Nanobody variants against a Bacteroidota DUF4180 protein

A methionine at the very start of the target chain marks this site. It leads into a short strand, with a helix and a loop phenylalanine nearby. The target is a DUF4180 domain-containing protein from Bacteroidota, possibly a single domain of it, and the binder is a 124-residue nanobody. All structures and binding effects here are computed estimates that experiments would have to confirm.

Target: MQLIAHRIANKNIAELIISKEIFTTLEDATDLMGDVYYQGFDKLIVYQKNINPSFFDLKTKLAGEILQKFATYKLQLAIVGDFNFDSKSLTDFIYESNKGNLINFKSTLQLALN

Starting nanobody: QVKLEESGGGSVQTGGSLRLTCAASGRTSSIKTMGWFRQAPGKEREFVSGIGTRGSSTGYADSVKGRFTISRDNAKNTVDLQMNSLKPEDTAIYYCAAGRGKIIIRNSEFWDYWGQGTQVTVSS

Folding the sequences together gives this model.
Amino acid sequence: MQLIAHRIANKNIAELIISKEIFTTLEDATDLMGDVYYQGFDKLIVYQKNINPSFFDLKTKLAGEILQKFATYKLQLAIVGDFNFDSKSLTDFIYESNKGNLINFKSTLQLALN
Amino acid sequence: QVKLEESGGGSVQTGGSLRLTCAASGRTSSIKTMGWFRQAPGKEREFVSGIGTRGSSTGYADSVKGRFTISRDNAKNTVDLQMNSLKPEDTAIYYCAAGRGKIIIRNSEFWDYWGQGTQVTVSS
């Protein structure tokens, strides 16, 4: 597990570089968030390709539980990927999430850094 | 305090191999990550490789992946960099680094302790 740090507009942003799957459980995600927070980052960028697919299945409630932890740490999350889903509930969730700053879904790293 | 001391640098021809060793001494219980950076003349210091506390977490710069192998001996408080298939572009001063954080961060400013460096020269 590696990070690339980006310093933009007084924010420390961590880009996660990993070959393994993340967000497999709430405990796994909480451990990652704790480590990122302890290293002084304000925002975590992860790639959709590394995320456990159950995160995107809203019936599992995994996304809701993980996002509550991001809110608790006051740690922003951006997911970089393609987000071509057939689920209306997931599409609406992505749209509403992108109105705020807690979790964002972006097509490129450059957009996620902003 | 923590002191890092590099050894194993030197001169080799293209295609050759070198093994760098970094020994940590002092209050080493705080060290979570160890790694290597390098700096060629006129260039910024760049990440080469890093390793976590248990040795199971490793990271490599794309330019060295598949040619370099990092390993760690927690009992000896050492980290090694085995450098194979060396190229003239690998010529640099190699610095050992250690961090108190668990995550390998590629940016040099996130590493807390540094060695004095060892020269590696790869000739054509």

Numbering is sequential along each chain, without an antibody scheme. The binder's CDR3 runs along target strand residues Gln2 to Ala5, pairing backbones at Leu3, and reaches helix residue Asp35 and loop residue Phe41. CDR2 meets target Met1. Each variant is compared with the template, the best design so far.

The first variant carries p.Met34Val, p.Ile105Val and p.Phe110Tyr. Binder Met34 has no lasting target contact; in CDR3, Ile105 touches target Leu3, Gln39 and Phe41, and Phe110 touches Ala5 and Phe41. Predicted engagement improves, and this becomes the template. Val34 stays uninvolved, Tyr110 keeps the ring's partners, and Val105 gives up only Gln39, which now hydrogen-bonds to the binder's Ile103 backbone. The shorter side chain may make room for that bond.

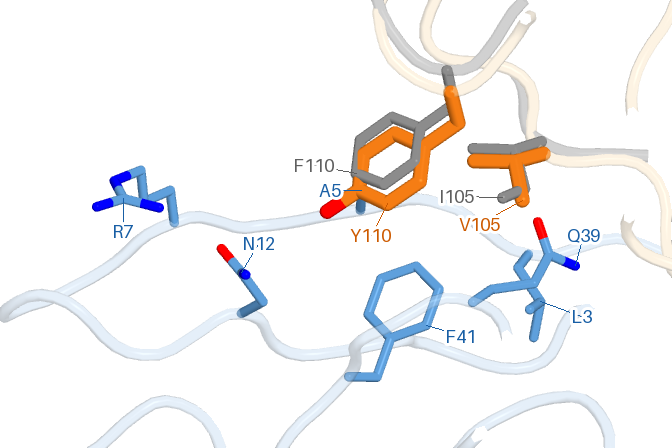
Changes p.Ile105Val and p.Phe110Tyr, old side chains gray and new orange, with target Leu3, Ala5, Gln39 and Phe41 in blue. These views use one predicted model apiece and draw its polar contacts as dashes; a bond that most other predictions lack is treated as absent in the text.

Next come p.Gly101Val, p.Val105Asp and p.Tyr110Phe. CDR3's Gly101 grazes target Asp35, Tyr38 and Gln39, while Val105 and Tyr110 flank target Phe41. Together they shift predicted binding sharply for the worse. No reliable pose emerges; burying a carboxylate against target Leu3 and Phe41 is one plausible cost.

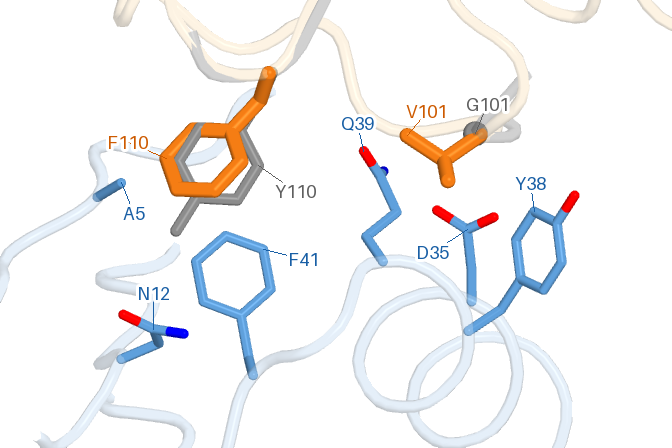
Changes p.Tyr110Phe and p.Gly101Val, laid onto the template's pose, near target Asp35, Tyr38 and Phe41.

Changes p.Arg100Leu, p.Asn107Asp and p.Tyr110Asp alter CDR3 where Arg100 leans on target Tyr38, Asn107 hydrogen-bonds to the Ala5 backbone, and Tyr110 covers Ala5 and Phe41. Computationally, this binder compares very unfavorably. Its placement is uncertain, but aspartate can replace neither an amide donor nor an aromatic face.

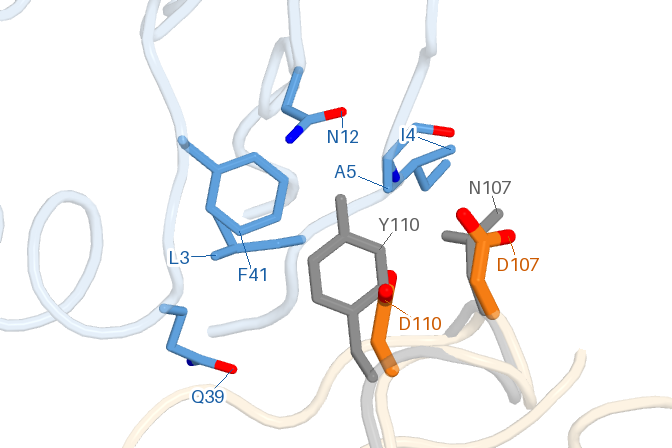
Changes p.Tyr110Asp and p.Asn107Asp, laid onto the template's pose, near target Ala5 and Phe41.

Another variant combines p.Gly59Phe, p.Gly101Trp and p.Ile103Val. CDR2's Gly59 brushes target Gln2, Gly101 skims the helix, and Ile103 contacts Met1, Gln2, Leu3 and Asp35. Predicted affinity falls steeply. Phe59 reaches target Met1, Gln2 and Ile18, and Trp101 lies against the helix, but Val103 loses Gln2 and the backbone bond to Gln39. The added bulk may unseat the loop.

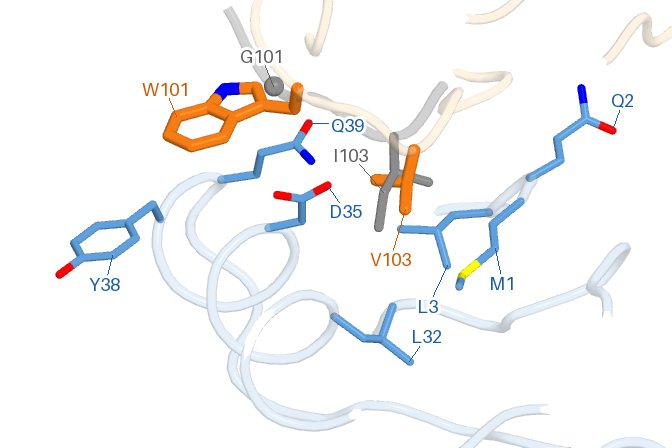
Changes p.Ile103Val and p.Gly101Trp among target Met1, Leu3, Asp35, Tyr38 and Gln39.

With p.Ser57Val, p.Arg100Met and p.Gly101Tyr, the changes fall on CDR2's light touch with target Met1 and the CDR3 pair beside Tyr38. Modelled engagement is greatly reduced. The complex has no dependable geometry; perhaps the loop needs glycine's flexibility beside the helix.

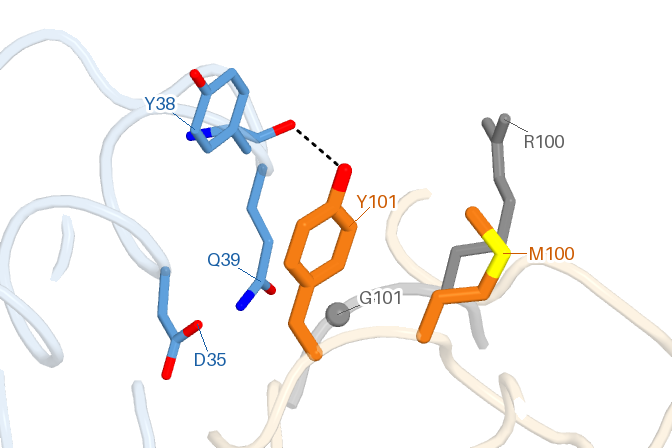
Changes p.Gly101Tyr and p.Arg100Met beside target Asp35, Tyr38 and Gln39.

Now take p.Arg54Lys, p.Ile104Val and p.Asn107Gly. CDR2's Arg54 makes no regular contact, Ile104 touches target Gln2 and pairs with Leu3, and Asn107 holds Ala5. Predicted binding shifts strongly downward. Lys54 remains idle, Val104 keeps the pairing but loses Gln2, and Gly107 releases Ala5, probably loosening that end of the strand.

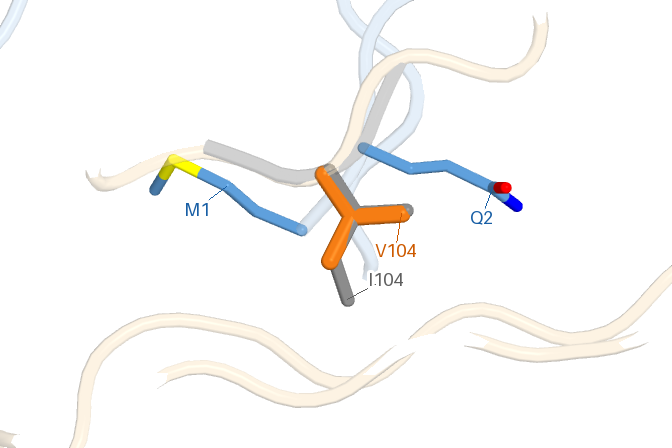
Change p.Ile104Val beside target Met1 and Gln2.

The set p.Gly59Ser, p.Lys102Pro and p.Asn107Asp replaces binder residues at target Gln2, Asp35 and Ala5, respectively; Lys102 rests against Asp35 and bonds to it through its backbone. In the calculation, this binds far less well. No trustworthy pose results, though proline would remove both a backbone NH and a positive charge beside an acid.

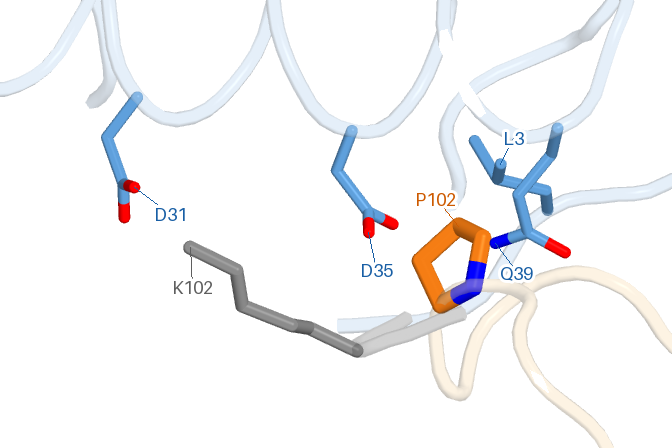
Change p.Lys102Pro, laid onto the template's pose, near target Asp31 and Asp35.

Then come p.Gly52Ala, p.Ser57Asn and p.Arg106Val. In CDR2, Gly52 is uninvolved and Ser57 just reaches target Met1; CDR3's Arg106 hydrogen-bonds to Gln2 and pairs with Leu3. Predicted affinity increases, making this the template. Ala52 stays out of contact, Asn57 bonds to the target's Met1 backbone, and strand-favoring Val106 nestles against Gln2 and Ile4, still paired with Leu3. Binder Thr58 and Tyr60 gain backbone bonds to Met1 and Gln2, suggesting the strand is now held from both sides.

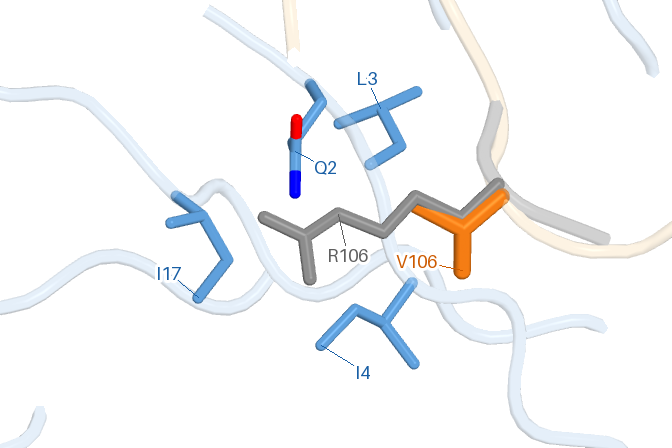
Change p.Arg106Val against target Gln2, Leu3 and Ile4.

On that template, p.Asn57His, p.Gly59Glu and p.Tyr110Lys replace binder residues at target Met1, Gln2 and the Ala5–Phe41 patch. Predicted engagement drops heavily. His57 keeps its contacts, Glu59 bonds to target Met1 and Gln2, and Lys110 adds a bond to the Gln39 backbone. Yet binder Thr58 and Tyr60 lose their backbone bonds and Ile104 loses Gln2, which the new polar contacts apparently cannot repay.

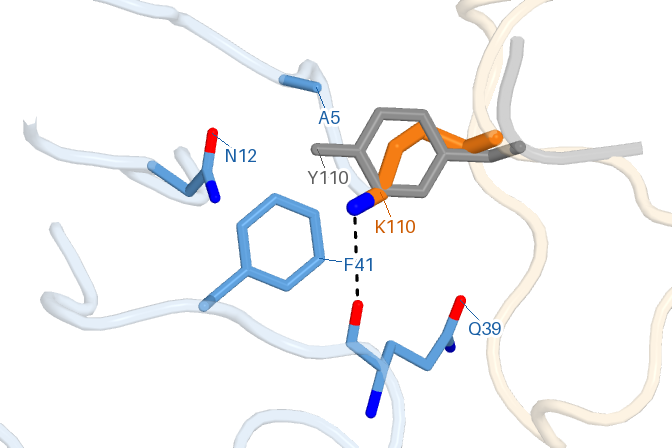
Change p.Tyr110Lys near target Ala5, Gln39 and Phe41.

Changes p.Thr58His, p.Ile103Val and p.Asn107Tyr affect CDR2's backbone pairing with target Met1, CDR3's fit among Met1, Leu3 and Asp35, and the bond to Ala5. They move modelled binding far in the unfavorable direction. Without a credible pose the cause is open, though anchors at both ends of the strand change together.

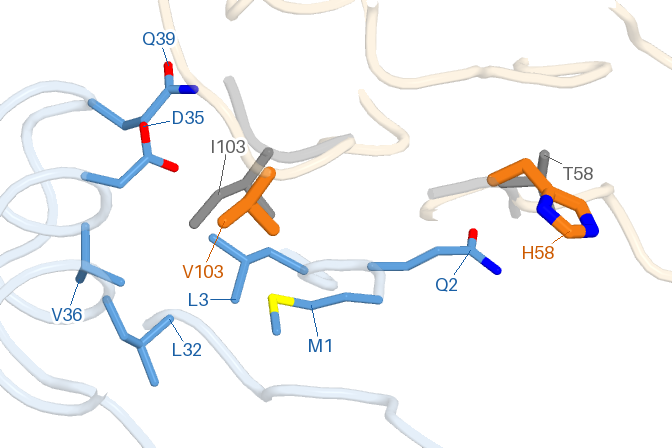
Changes p.Ile103Val and p.Thr58His around target Met1, Leu3 and Asp35.

Next are p.Gly101Asp, p.Ile103Tyr and p.Val105Tyr. Gly101 grazes target Gln39, while Ile103 and Val105 share target Leu3. The computed binding is much poorer. The binder finds no convincing placement; two rings may be too large for the space between strand and helix.

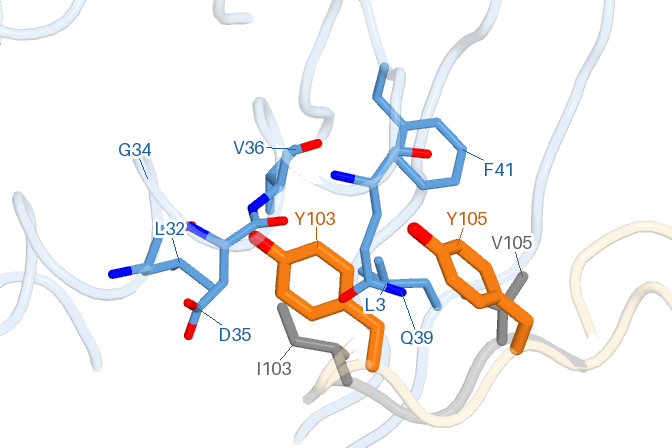
Changes p.Ile103Tyr and p.Val105Tyr, laid onto the template's pose, near target Leu3, Asp35 and Phe41.

Another variant brings p.Gly101Ser, p.Ile104His and p.Tyr110Val to CDR3 positions touching target Gln39, Gln2 and Phe41, respectively. Expected affinity decreases markedly. The pose is unresolved, but valine would presumably cover less of target Ala5 and Phe41 than a ring does.

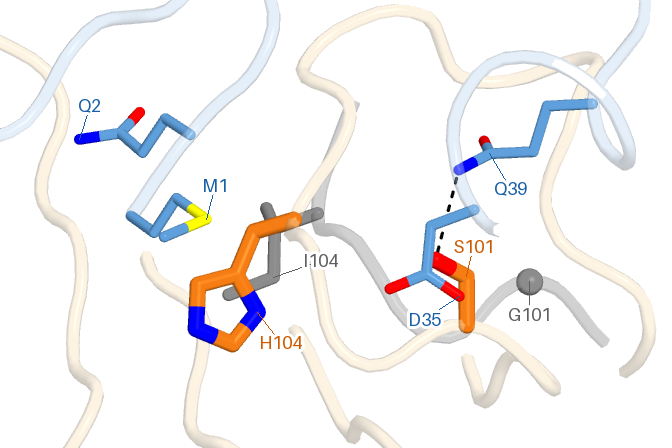
Changes p.Ile104His and p.Gly101Ser near target Gln2, Asp35 and Gln39.

Consider p.Gly99Ser, p.Ile104Pro and p.Asp112Gln, all in CDR3. Gly99 and Asp112 have no persistent contacts, while Ile104 touches target Gln2 and pairs with Leu3. Predicted engagement improves, and this variant becomes the template. Ser99 brushes target Gln39, Gln112 stays clear, and Pro104 keeps both interactions, necessarily bonding through its carbonyl. The contacts hardly explain the gain; proline may stiffen the loop in its bound shape.

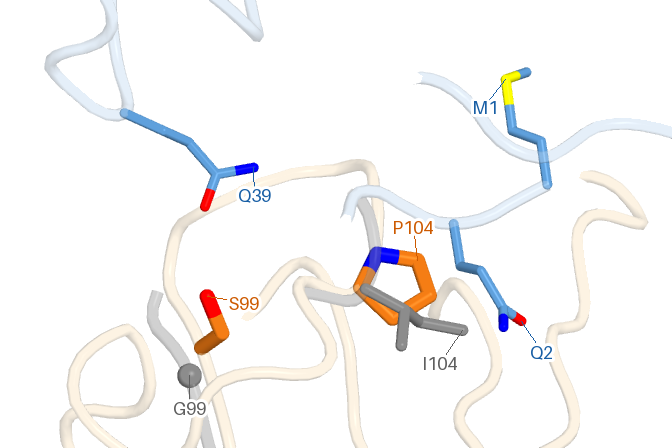
Changes p.Ile104Pro and p.Gly99Ser near target Met1, Gln2 and Gln39.

Changes p.Asn57Ser, p.Pro104Val and p.Val106Thr replace the binder's amide at target Met1 and both residues paired with Leu3. Predicted binding shifts unfavorably. The pairing survives and Val104 still touches target Gln2, but Ser57 loses the Met1 bond and the more polar Thr106 loses Ile4. Either loss could contribute.

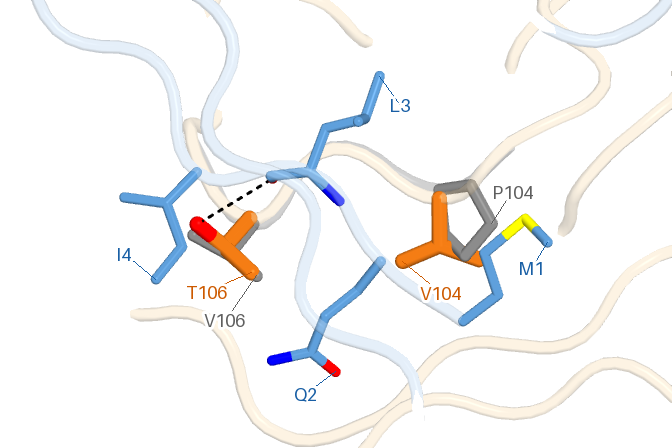
Changes p.Val106Thr and p.Pro104Val along target Gln2, Leu3 and Ile4.

With p.Asn57Trp, p.Arg100Trp and p.Pro104Tyr, aromatics replace binder residues touching target Met1, Tyr38 and Gln2. Computationally, this compares very poorly. Trp100 and Tyr104 keep their partners, but Trp57 leaves target Met1, binder Thr58 and Tyr60 lose their backbone bonds, and Ile103 loses Asp35. Bulk probably pushes CDR2 off the strand.

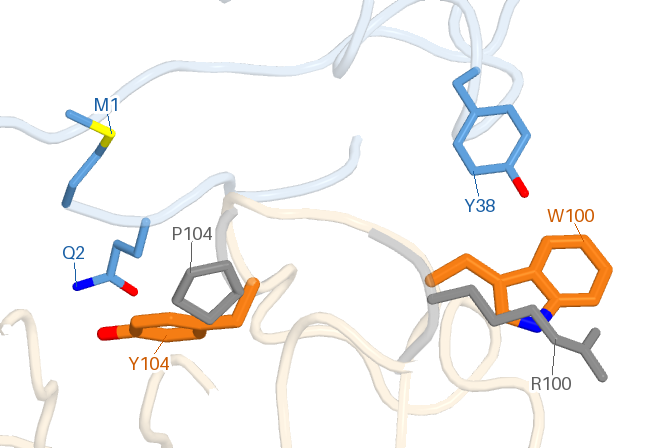
Changes p.Pro104Tyr and p.Arg100Trp near target Gln2 and Tyr38.

The combination p.Arg100Tyr, p.Gly101Asp and p.Asn107Asp changes the CDR3 pair beside target Tyr38 and the bond to Ala5. Predicted affinity is far lower. No pose is well supported; losing a positive charge and adding an acid near target Asp35 could be repulsive.

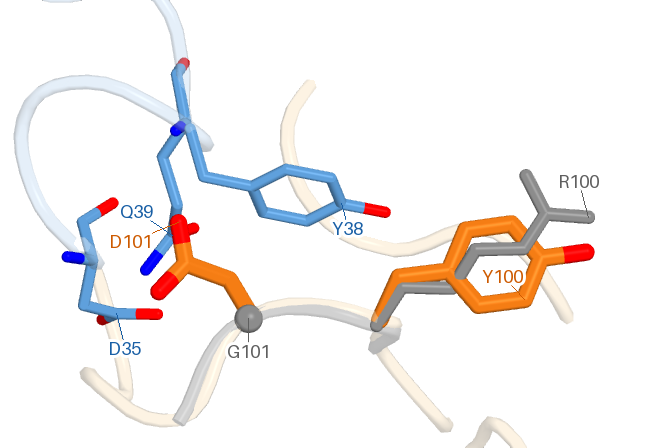
Changes p.Gly101Asp and p.Arg100Tyr, laid onto the template's pose, beside target Asp35, Tyr38 and Gln39.

Changes p.Asn57Asp, p.Gly101Asn and p.Asn107Tyr replace the binder amides bonded to target Met1 and Ala5, and the glycine by the helix. Modelled engagement is severely reduced. The arrangement is again uncertain, and losing both amides may free the strand's ends.

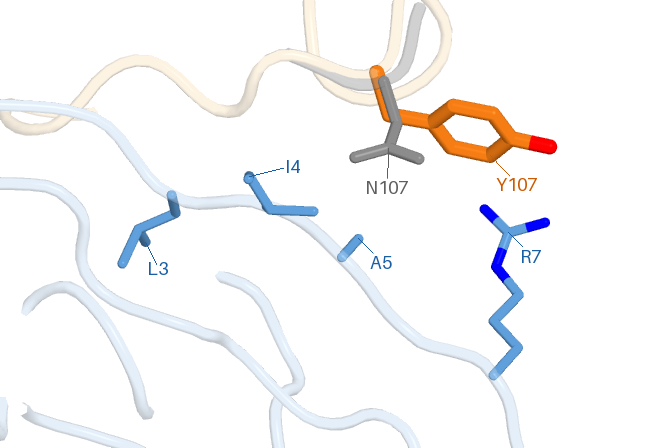
Change p.Asn107Tyr near target Ile4, Ala5 and Arg7.

The best design overall is the template that introduced p.Gly99Ser, p.Ile104Pro and p.Asp112Gln. It also carries p.Met34Val, p.Ile105Val, p.Phe110Tyr, p.Gly52Ala, p.Ser57Asn and p.Arg106Val. It is predicted to bind far better than the start, with a confidently modelled interface.

Final nanobody: QVKLEESGGGSVQTGGSLRLTCAASGRTSSIKTVGWFRQAPGKEREFVSGIATRGSNTGYADSVKGRFTISRDNAKNTVDLQMNSLKPEDTAIYYCAASRGKIPVVNSEYWQYWGQGTQVTVSS

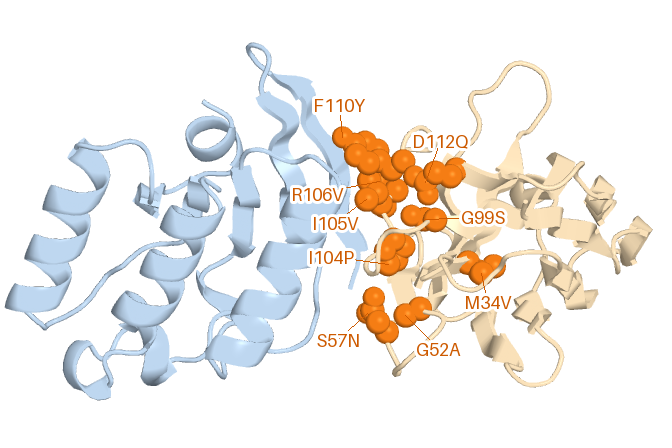
The whole final complex, target pale blue and binder pale orange, with side chains that differ from the start as orange spheres.

Because changes always came in groups, individual preferences remain inferences. The predictions favor a binder that holds the target's first strand by its backbone: binder Pro104 and Val106 pair with Leu3, Thr58 and framework Tyr60 bond to Met1 and Gln2, and the amides of Asn57 and Asn107 secure Met1 and Ala5. They favor compact nonpolar side chains from binder 103 to 106, with isoleucine at 103, and tyrosine at 110 over target Ala5 and Phe41. Along the helix, they favor keeping binder Arg100 against Tyr38 and Lys102 against Asp35, with glycine between them. They disfavor variants that replace Gly101 or Asn107, add acids or bulky rings to the interface, or gain side-chain contacts at the expense of backbone hydrogen bonds.